# Mutating a minibinder against a Reinekea DUF503 protein

The target is a DUF503 domain-containing protein from Reinekea.

Target sequence: MGVHVRLVQIEMYLPQATSSSELQKALGALKRHCKSQHQLALAMEPFREQERGGFSLVVTGIDKPTVEHESDQLMSWLESNIAGQVLASNVTWL

Starting minibinder: SSSAAALVRALKRRLRRARREGSKSPVVIAMLSAVGKRLLEVLKSGRSIPPDVLREAREVLRELRDFLRRYGPPGSDQVREFAREVERRLRQ

In silico complex, binder last:
């Protein structure tokens, strides 16, 4: 028994984020979501290059299948709640 | 009950490793914060926790708060909120 920690790094296509203000709105939604979900934490400040955004999060759980499920739920949440598409993801167990 | 003890051991191990290696990366900070958050949630649950485990939990949370204050990103809402919650729990 223990705690499992996974780093999830995500690149999104954000066609609606045409300004710093729009990125801050998307960021605010993600930050509020991480606050409401004790298993999530932002690992670094999100950034944007043109129409792409980068996000890094930590996902925790009591076993690996739970962390994997929570990671999948995070990806679904992002696509449902941030106006954009996930282009790539990279996962690392810590 | 063993949930709290396991989280204390995991947090101690990860914190000691971070100190030994001098690691202050945002990933290490986030990982320590996330494990600390899980321990705080267990403490808030109202479950009975053996006194020696509770003492160790308070000690490691204090150490983590101090580490995050020293090495966490300036202006991080997550680090600030975590430190505030630790202070609240330590006063009880």
């Amino acid at each position: 028994m223990g705690v499992h920690v996974r780093l999830v790094q995500i690149e999104m296509y954000l066609p609606q984020a045409t300004s710093s203000s729009e990125l801050q709105k998307a960021l605010g939604a993600l930050k509020r979501h991480c606050k409401s979900q004790h298993q999530l934490a932002l690992a670094m400040e999100p950034f944007r290059e043109q129409e792409r955004g980068g996000f890094s999060l930590v996902v925790t759980g009591i076993d690996k299948p739970t962390v994997e499920h929570e990671s999948d739920q995070l990806m679904s949440w992002l696509e449902s709640n941030i106006a954009g598409q996930v282009l790539a993801s990279n996962v690392t167990w810590l | 009950s063993s949930s709290a003890a396991a989280l204390v051991r995991a947090l101690k191990r990860r914190l000691r490793r971070a100190r030994r290696e001098g690691s202050k990366s945002p990933v290490v900070i986030a990982m320590l914060s996330a494990v600390g958050k899980r321990l705080l949630e267990v403490l808030k649950s109202g479950r009975s926790i053996p006194p020696d485990v509770l003492r160790e939990a308070r000690e490691v949370l204090r150490e983590l708060r101090d580490f995050l204050r020293r090495y966490g990103p300036p202006g991080s809402d997550q680090v600030r909120e975590f430190a505030r919650e630790v202070e609240r729990r330590l006063r009880q």

All structures here, and all verdicts on whether a mutation strengthens, weakens or maintains binding, are computed rather than measured.

1. The first design makes the mutation Ser3Trp in the binder's first helix, where the serine has no stable contact with the target. Compared with the starting design, the change is predicted to be strongly beneficial. The tryptophan lies against target Met1, Val3 and Ile62, while binder Ala10, Lys37 and Arg38 pick up contacts of their own. The large ring probably covers a hydrophobic patch that serine cannot reach, steadying the wider interface. This design becomes the running best.

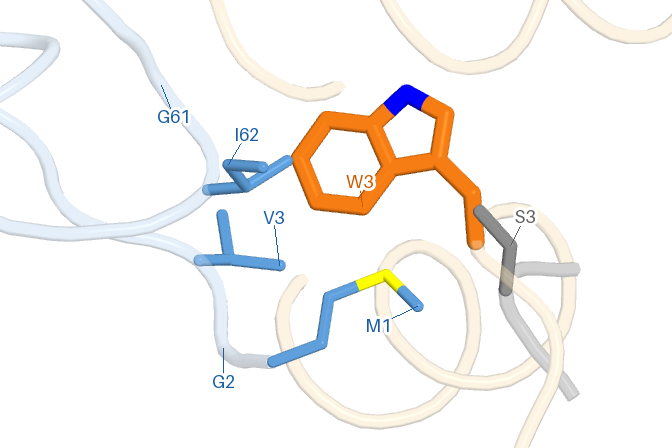
Ser3Trp with target Met1, Val3 and Ile62, showing the old side chain in gray, the new one in orange and target residues in blue. These views use one predicted model apiece and draw its polar contacts as dashes; only those that persist from model to model count as bonds in the text.

2. Ala6Tyr changes a first-helix alanine that only grazes target Val3. It is predicted to be strongly deleterious relative to the running best. The tyrosine does reach target Met1, so the contacts alone do not explain the loss. One possibility is that its bulk crowds the area used by binder Trp3.

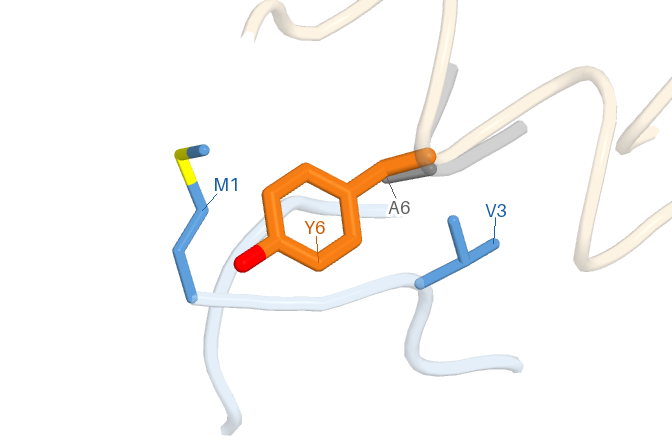
Ala6Tyr beside target Met1 and Val3.

3. In the second helix, Glu41Leu replaces a glutamate that rests on target His38 and hydrogen bonds to it. The predicted effect is neutral, and the running best stands. Leucine still touches the histidine without the hydrogen bond, suggesting that the bond is dispensable or that nonpolar contact makes up for it.

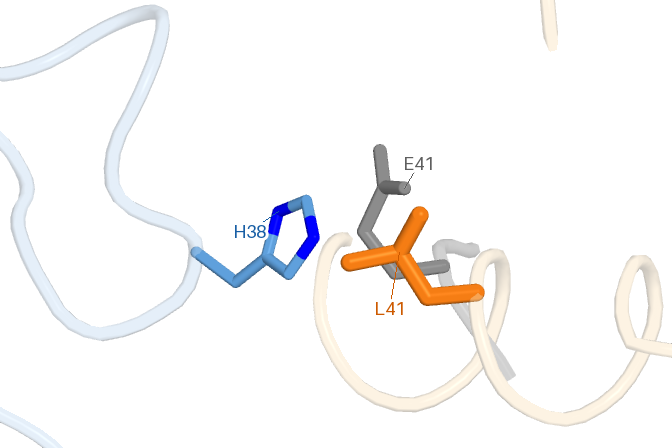
Glu41Leu next to target His38.

4. Ala6Val puts a branched side chain in place of the alanine that lightly brushes target Val3. This is predicted to be strongly deleterious, and the binder can no longer be placed reliably on the target. With tyrosine and valine both faring badly, the position seems to need a small residue. Valine is also less suited to a helix than alanine.

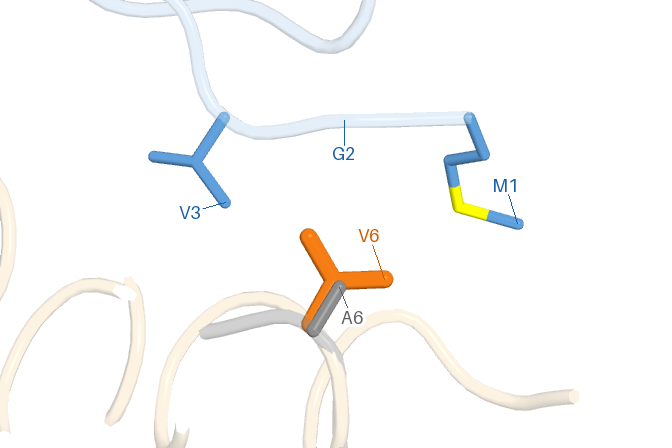
Ala6Val overlaid on the earlier design's pose, near target Met1, Gly2 and Val3.

5. Arg38Phe alters a second-helix arginine that lies along target His38 and Gln39 and hydrogen bonds to both the backbone and side chain of target Thr60. The prediction is strongly deleterious. No trustworthy bound arrangement emerges, so the new contacts are unknown. A rigid ring unable to form those hydrogen bonds is probably a poor match for this polar site.

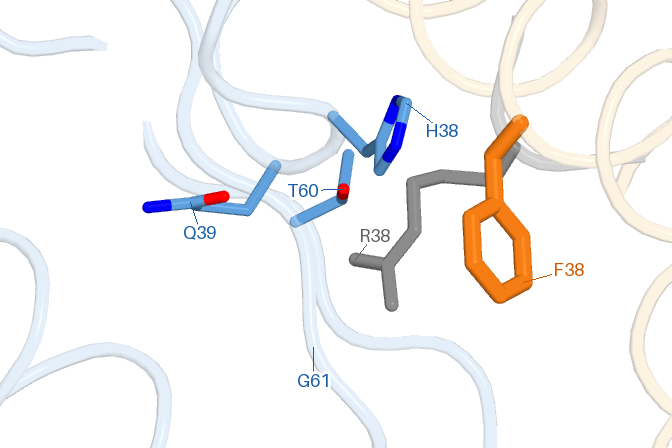
Arg38Phe superimposed on the earlier design's pose, with target His38, Gln39 and Thr60.

6. Arg38Asn puts a short polar residue where that same arginine meets target His38, Gln39 and Thr60. The mutation is predicted to be deleterious. Asparagine touches His38 and hydrogen bonds to its backbone and to the Thr60 side chain, but gives up Gln39 and the Thr60 backbone. Binder Lys37 also loses its bond to the backbone of target Gln37. Asparagine may be too short to serve here without shifting its neighbors.

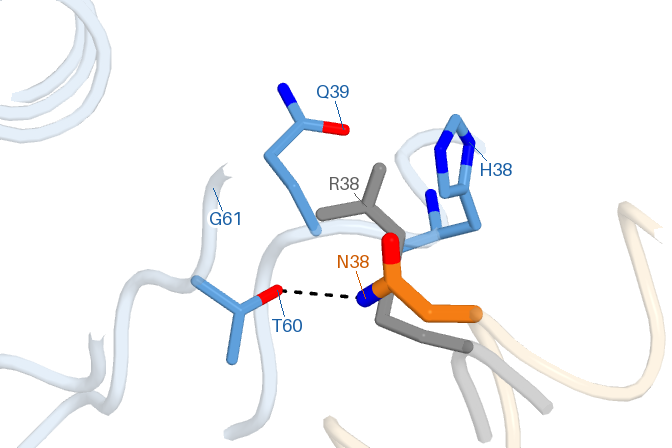
Arg38Asn among target His38, Gln39 and Thr60.

7. Trp3Met exchanges the ring that covers target Met1, Val3 and Ile62 for a flexible hydrophobic chain. The swap is predicted to be strongly deleterious. Methionine only skims Ile62, binder Val35 loses touch with target Val3, and binder Arg38 loses its bond to the backbone of target Thr60. Hydrophobicity alone seems insufficient, and the breadth of the tryptophan ring is probably what matters.

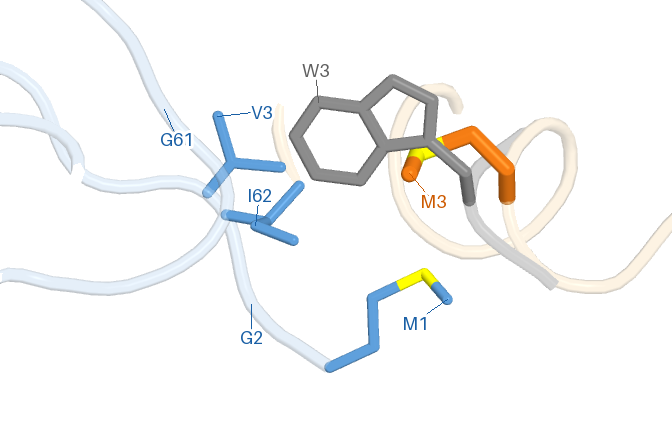
Trp3Met with target Met1, Val3 and Ile62.

8. Glu41Trp returns to the glutamate that touches and hydrogen bonds to target His38. This mutation is predicted to be beneficial. The tryptophan sits against the histidine, and binder Gln78 now meets target Leu42. Binder Trp3 trades its contact with target Val3 for one with Gly61 and a hydrogen bond to the Gly2 backbone. The gain may come from a better fit around His38 or from these wider adjustments. Glu41Trp joins Ser3Trp in the running best.

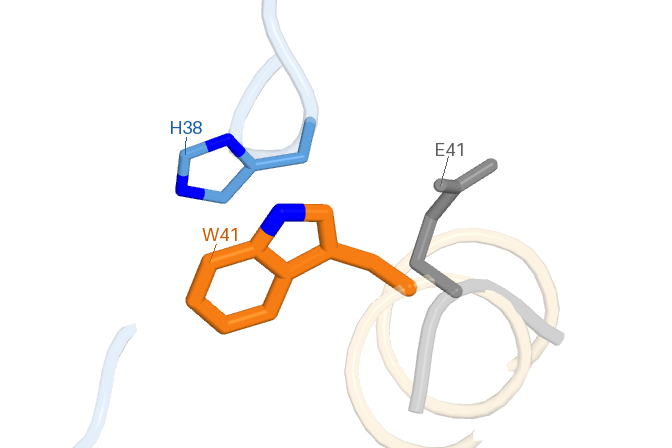
Glu41Trp beside target His38.

9. In the first helix, Arg14Ile replaces an arginine that leans on target Val5 and hydrogen bonds to the backbone of Leu94, the target's last residue. The predicted result is strongly deleterious. Isoleucine makes no lasting contact with the target, probably because it lacks both the reach and the hydrogen-bonding tip of arginine.

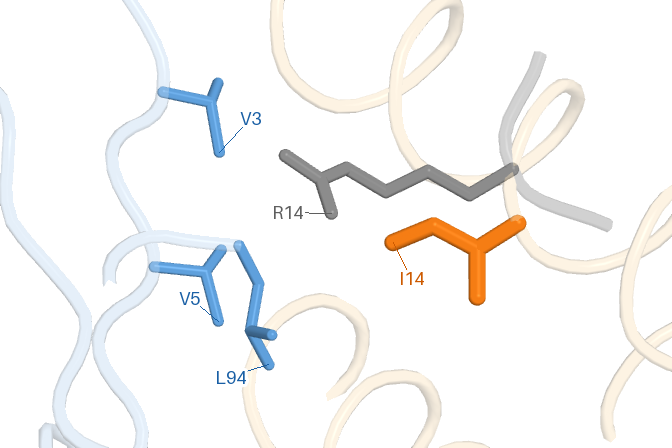
Arg14Ile with target Val3, Val5 and Leu94.

10. Gln78Glu introduces a negative charge in the fourth helix, where the glutamine touches target Leu42. It is predicted to be neutral and is not carried forward. The similarly shaped glutamate keeps that contact and adds one with target Lys31, which apparently contributes little.

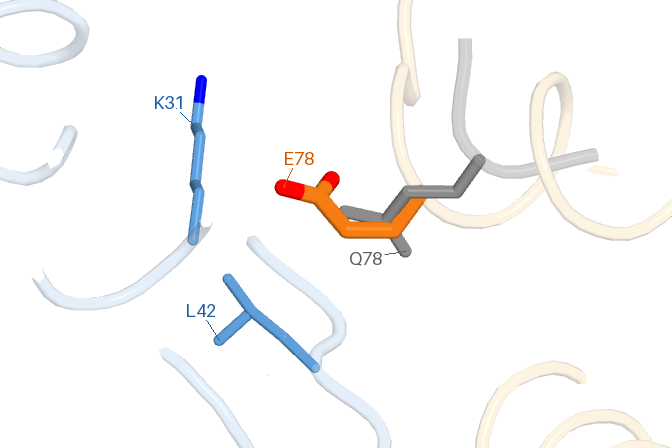
Gln78Glu near target Lys31 and Leu42.

11. Lys37Ala shortens a second-helix lysine that runs alongside target His38 and hydrogen bonds to the backbones of target Cys34, Gln37 and Leu40. The change is predicted to be deleterious. Alanine has no persistent contact with the target. The lysine's charged tip probably acts as an anchor among the backbone carbonyls where a target helix gives way to a loop.

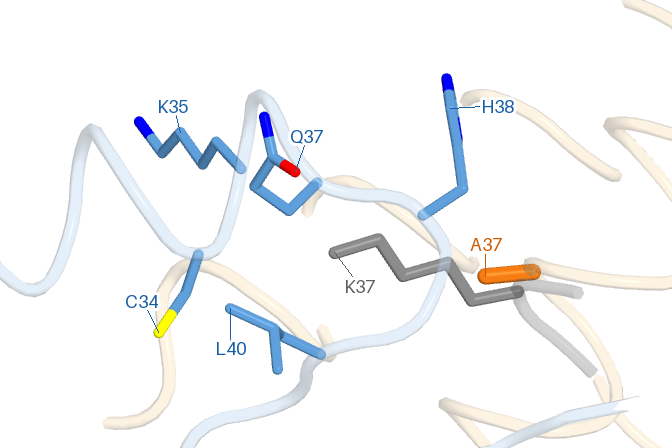
Lys37Ala with target Cys34, Gln37, His38 and Leu40.

12. Arg38Glu reverses the charge of the residue that contacts target His38 and Gln39 and bonds to Thr60. The prediction is neutral, so arginine stays. Glutamate hydrogen bonds to His38 and rests against Thr60, while binder Trp3 regains target Val3 and loses its bond to Gly2. Given the phenylalanine and asparagine results, this site seems to want a polar side chain of sufficient length, with either charge acceptable.

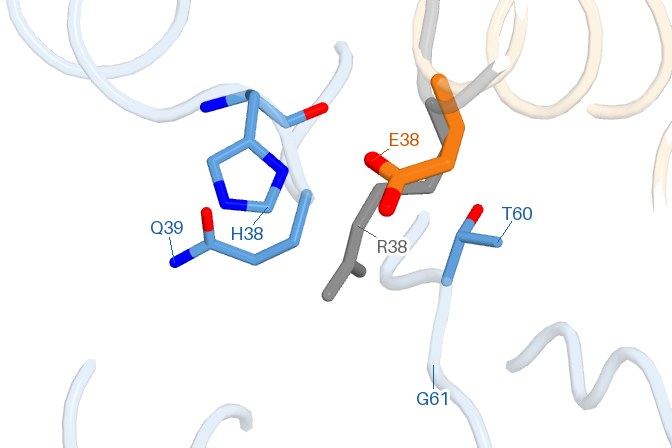
Arg38Glu among target His38, Gln39 and Thr60.

13. Ala34Asp changes a second-helix alanine that sits against Val58 in a target strand. It is predicted to be strongly deleterious, and the modelled complex is too uncertain to read contacts from. The likely cause is that a larger, charged group would have to shed its water to enter a tight, largely nonpolar space.

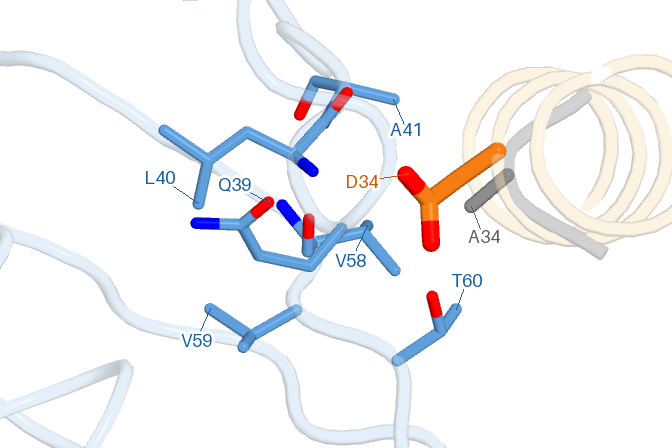
Ala34Asp placed on the earlier design's pose, with target Ala41, Val58 and Thr60.

14. Trp41Asn swaps the ring lying on target His38 for a small amide. Its effect is predicted to be neutral, and the running best keeps tryptophan. Asparagine both touches and hydrogen bonds to the histidine, while binder Trp3 loses contact with target Gly61. A large ring therefore seems optional, and the contacts do not explain why asparagine matches tryptophan when glutamate does not.

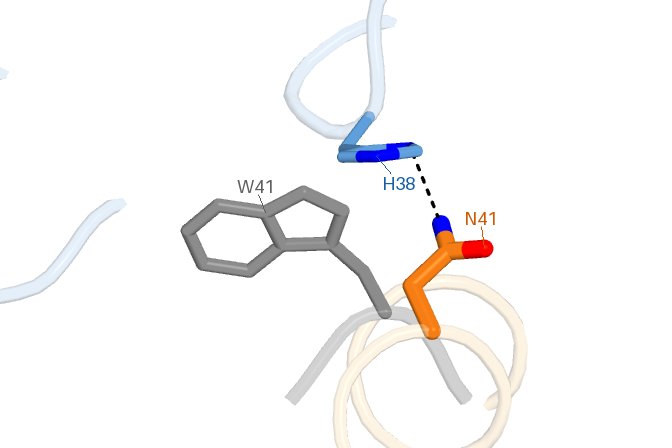
Trp41Asn next to target His38.

15. Ser33Tyr replaces a second-helix serine that has no consistent partner on the target. The mutation is predicted to be beneficial. Tyrosine settles against target Ala41 and Met44. Binder Pro73 also meets Met44, binder Gln78 shifts its packing there from Leu42, and binder Pro26 reaches target Glu45. The ring probably extends the interface by completing a cluster around the methionine. The running best now carries Ser3Trp/Ser33Tyr/Glu41Trp.

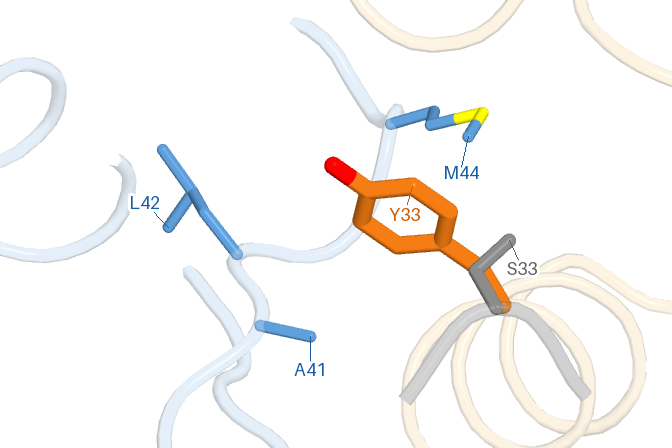
Ser33Tyr with target Ala41, Leu42 and Met44.

16. Ala34Ser adds a hydroxyl to the alanine facing target Val58. This is predicted to be deleterious. Serine keeps the Val58 contact and hydrogen bonds to target Thr60, but binder Arg38 loses its own bond to that side chain. The two may compete for Thr60 and, as with aspartate, a polar group seems less welcome here than a plain methyl.

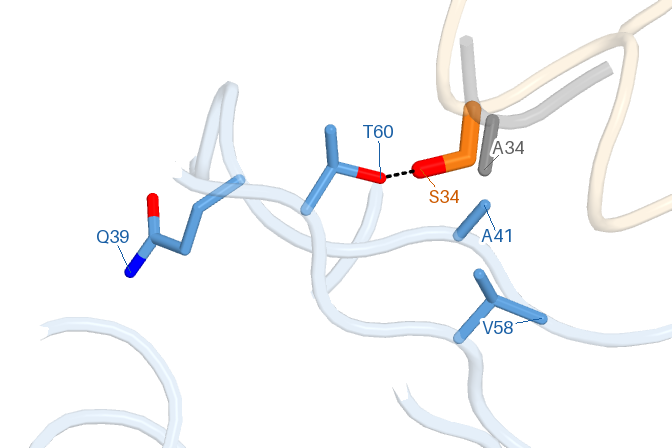
Ala34Ser beside target Val58 and Thr60.

17. Ala30Ile enlarges a second-helix residue that touches target Ala43. The predicted outcome is neutral, and alanine is retained. Isoleucine spreads across target Ala41, Leu42, Ala43 and Val58, while binder Pro26 loses target Glu45. The added packing may be offset by a small displacement of the helix, a reminder that more contact need not mean a better design.

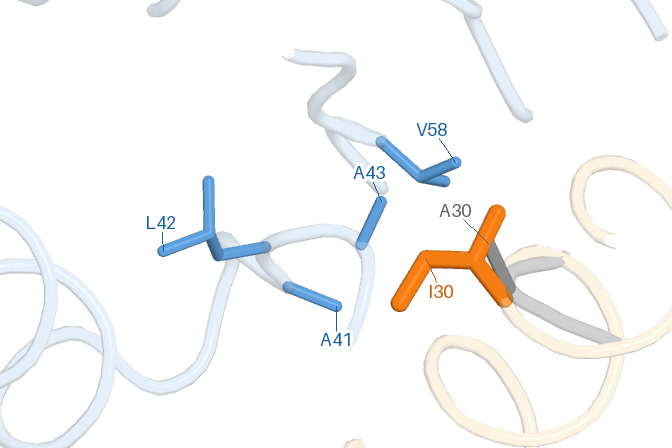
Ala30Ile with target Ala41, Leu42, Ala43 and Val58.

18. Lys37Gln substitutes an uncharged amide for the lysine that touches target His38 and bonds to the backbones of Cys34, Gln37 and Leu40. It is predicted to be deleterious. Glutamine finds no stable hold on the target, and a new hydrogen bond between binder Trp41 and target His38 does not compensate. Together with the alanine result, this suggests a need for lysine's length, its positive charge or both.

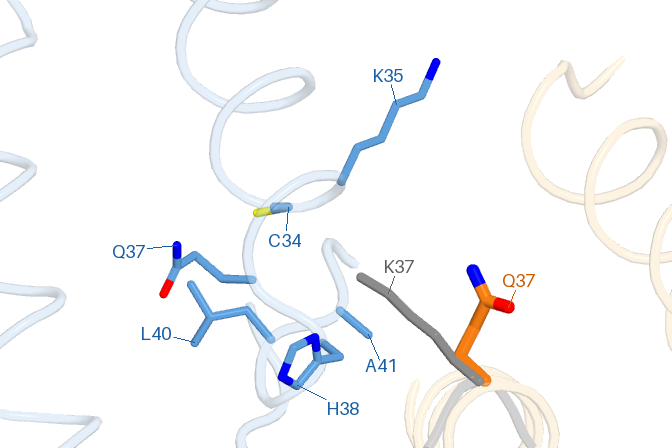
Lys37Gln near target Cys34, Gln37, His38 and Leu40.

19. Val27Ile slightly lengthens a second-helix valine in contact with target Leu7 and Leu94. The mutation is predicted to be neutral and is not kept. Isoleucine holds on to target Leu7 but not Leu94, so this spot appears to tolerate either branched hydrophobic residue.

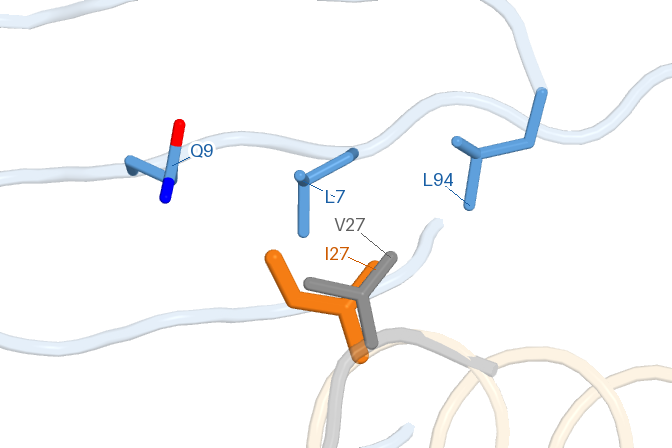
Val27Ile with target Leu7, Gln9 and Leu94.

The best design overall is design 15, Ser3Trp/Ser33Tyr/Glu41Trp. Its interface is modelled with confidence, and its mutations together are predicted to be strongly beneficial relative to the start.

Final sequence: SSWAAALVRALKRRLRRARREGSKSPVVIAMLYAVGKRLLWVLKSGRSIPPDVLREAREVLRELRDFLRRYGPPGSDQVREFAREVERRLRQ

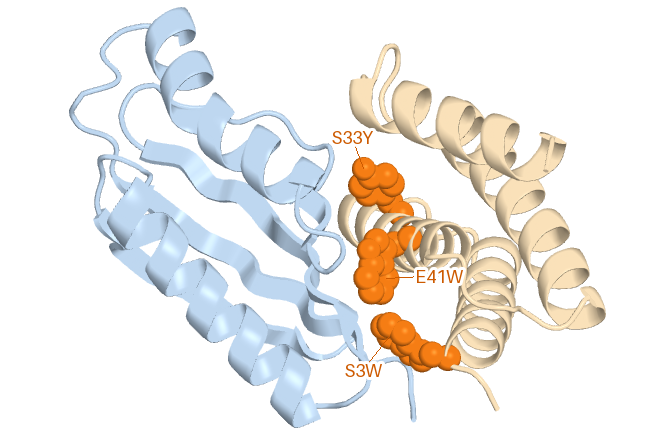
The whole final complex, with the target in pale blue, the binder in pale orange and side chains that differ from the start as orange spheres.

The predictions favor a binder that meets this target mainly through its first two helices, pairing aromatic packing with long polar side chains. Tryptophan at binder position 3 covers the area around target Met1 and Ile62, where methionine is a poor substitute, and tyrosine at position 33 engages target Ala41 and Met44. Binder Arg14 and Lys37 are worth keeping, probably because they reach the target's backbone. Binder position 38 favors a long polar residue, arginine or glutamate, beside target His38 and Thr60.

There is more freedom at binder position 41, where tryptophan and asparagine fare about equally well. Isoleucine is tolerated at positions 27 and 30, as is glutamate at 78. The predictions argue against enlarging binder Ala6, putting a polar or charged group in place of Ala34, shortening Arg14 or Lys37, and using phenylalanine or asparagine at position 38.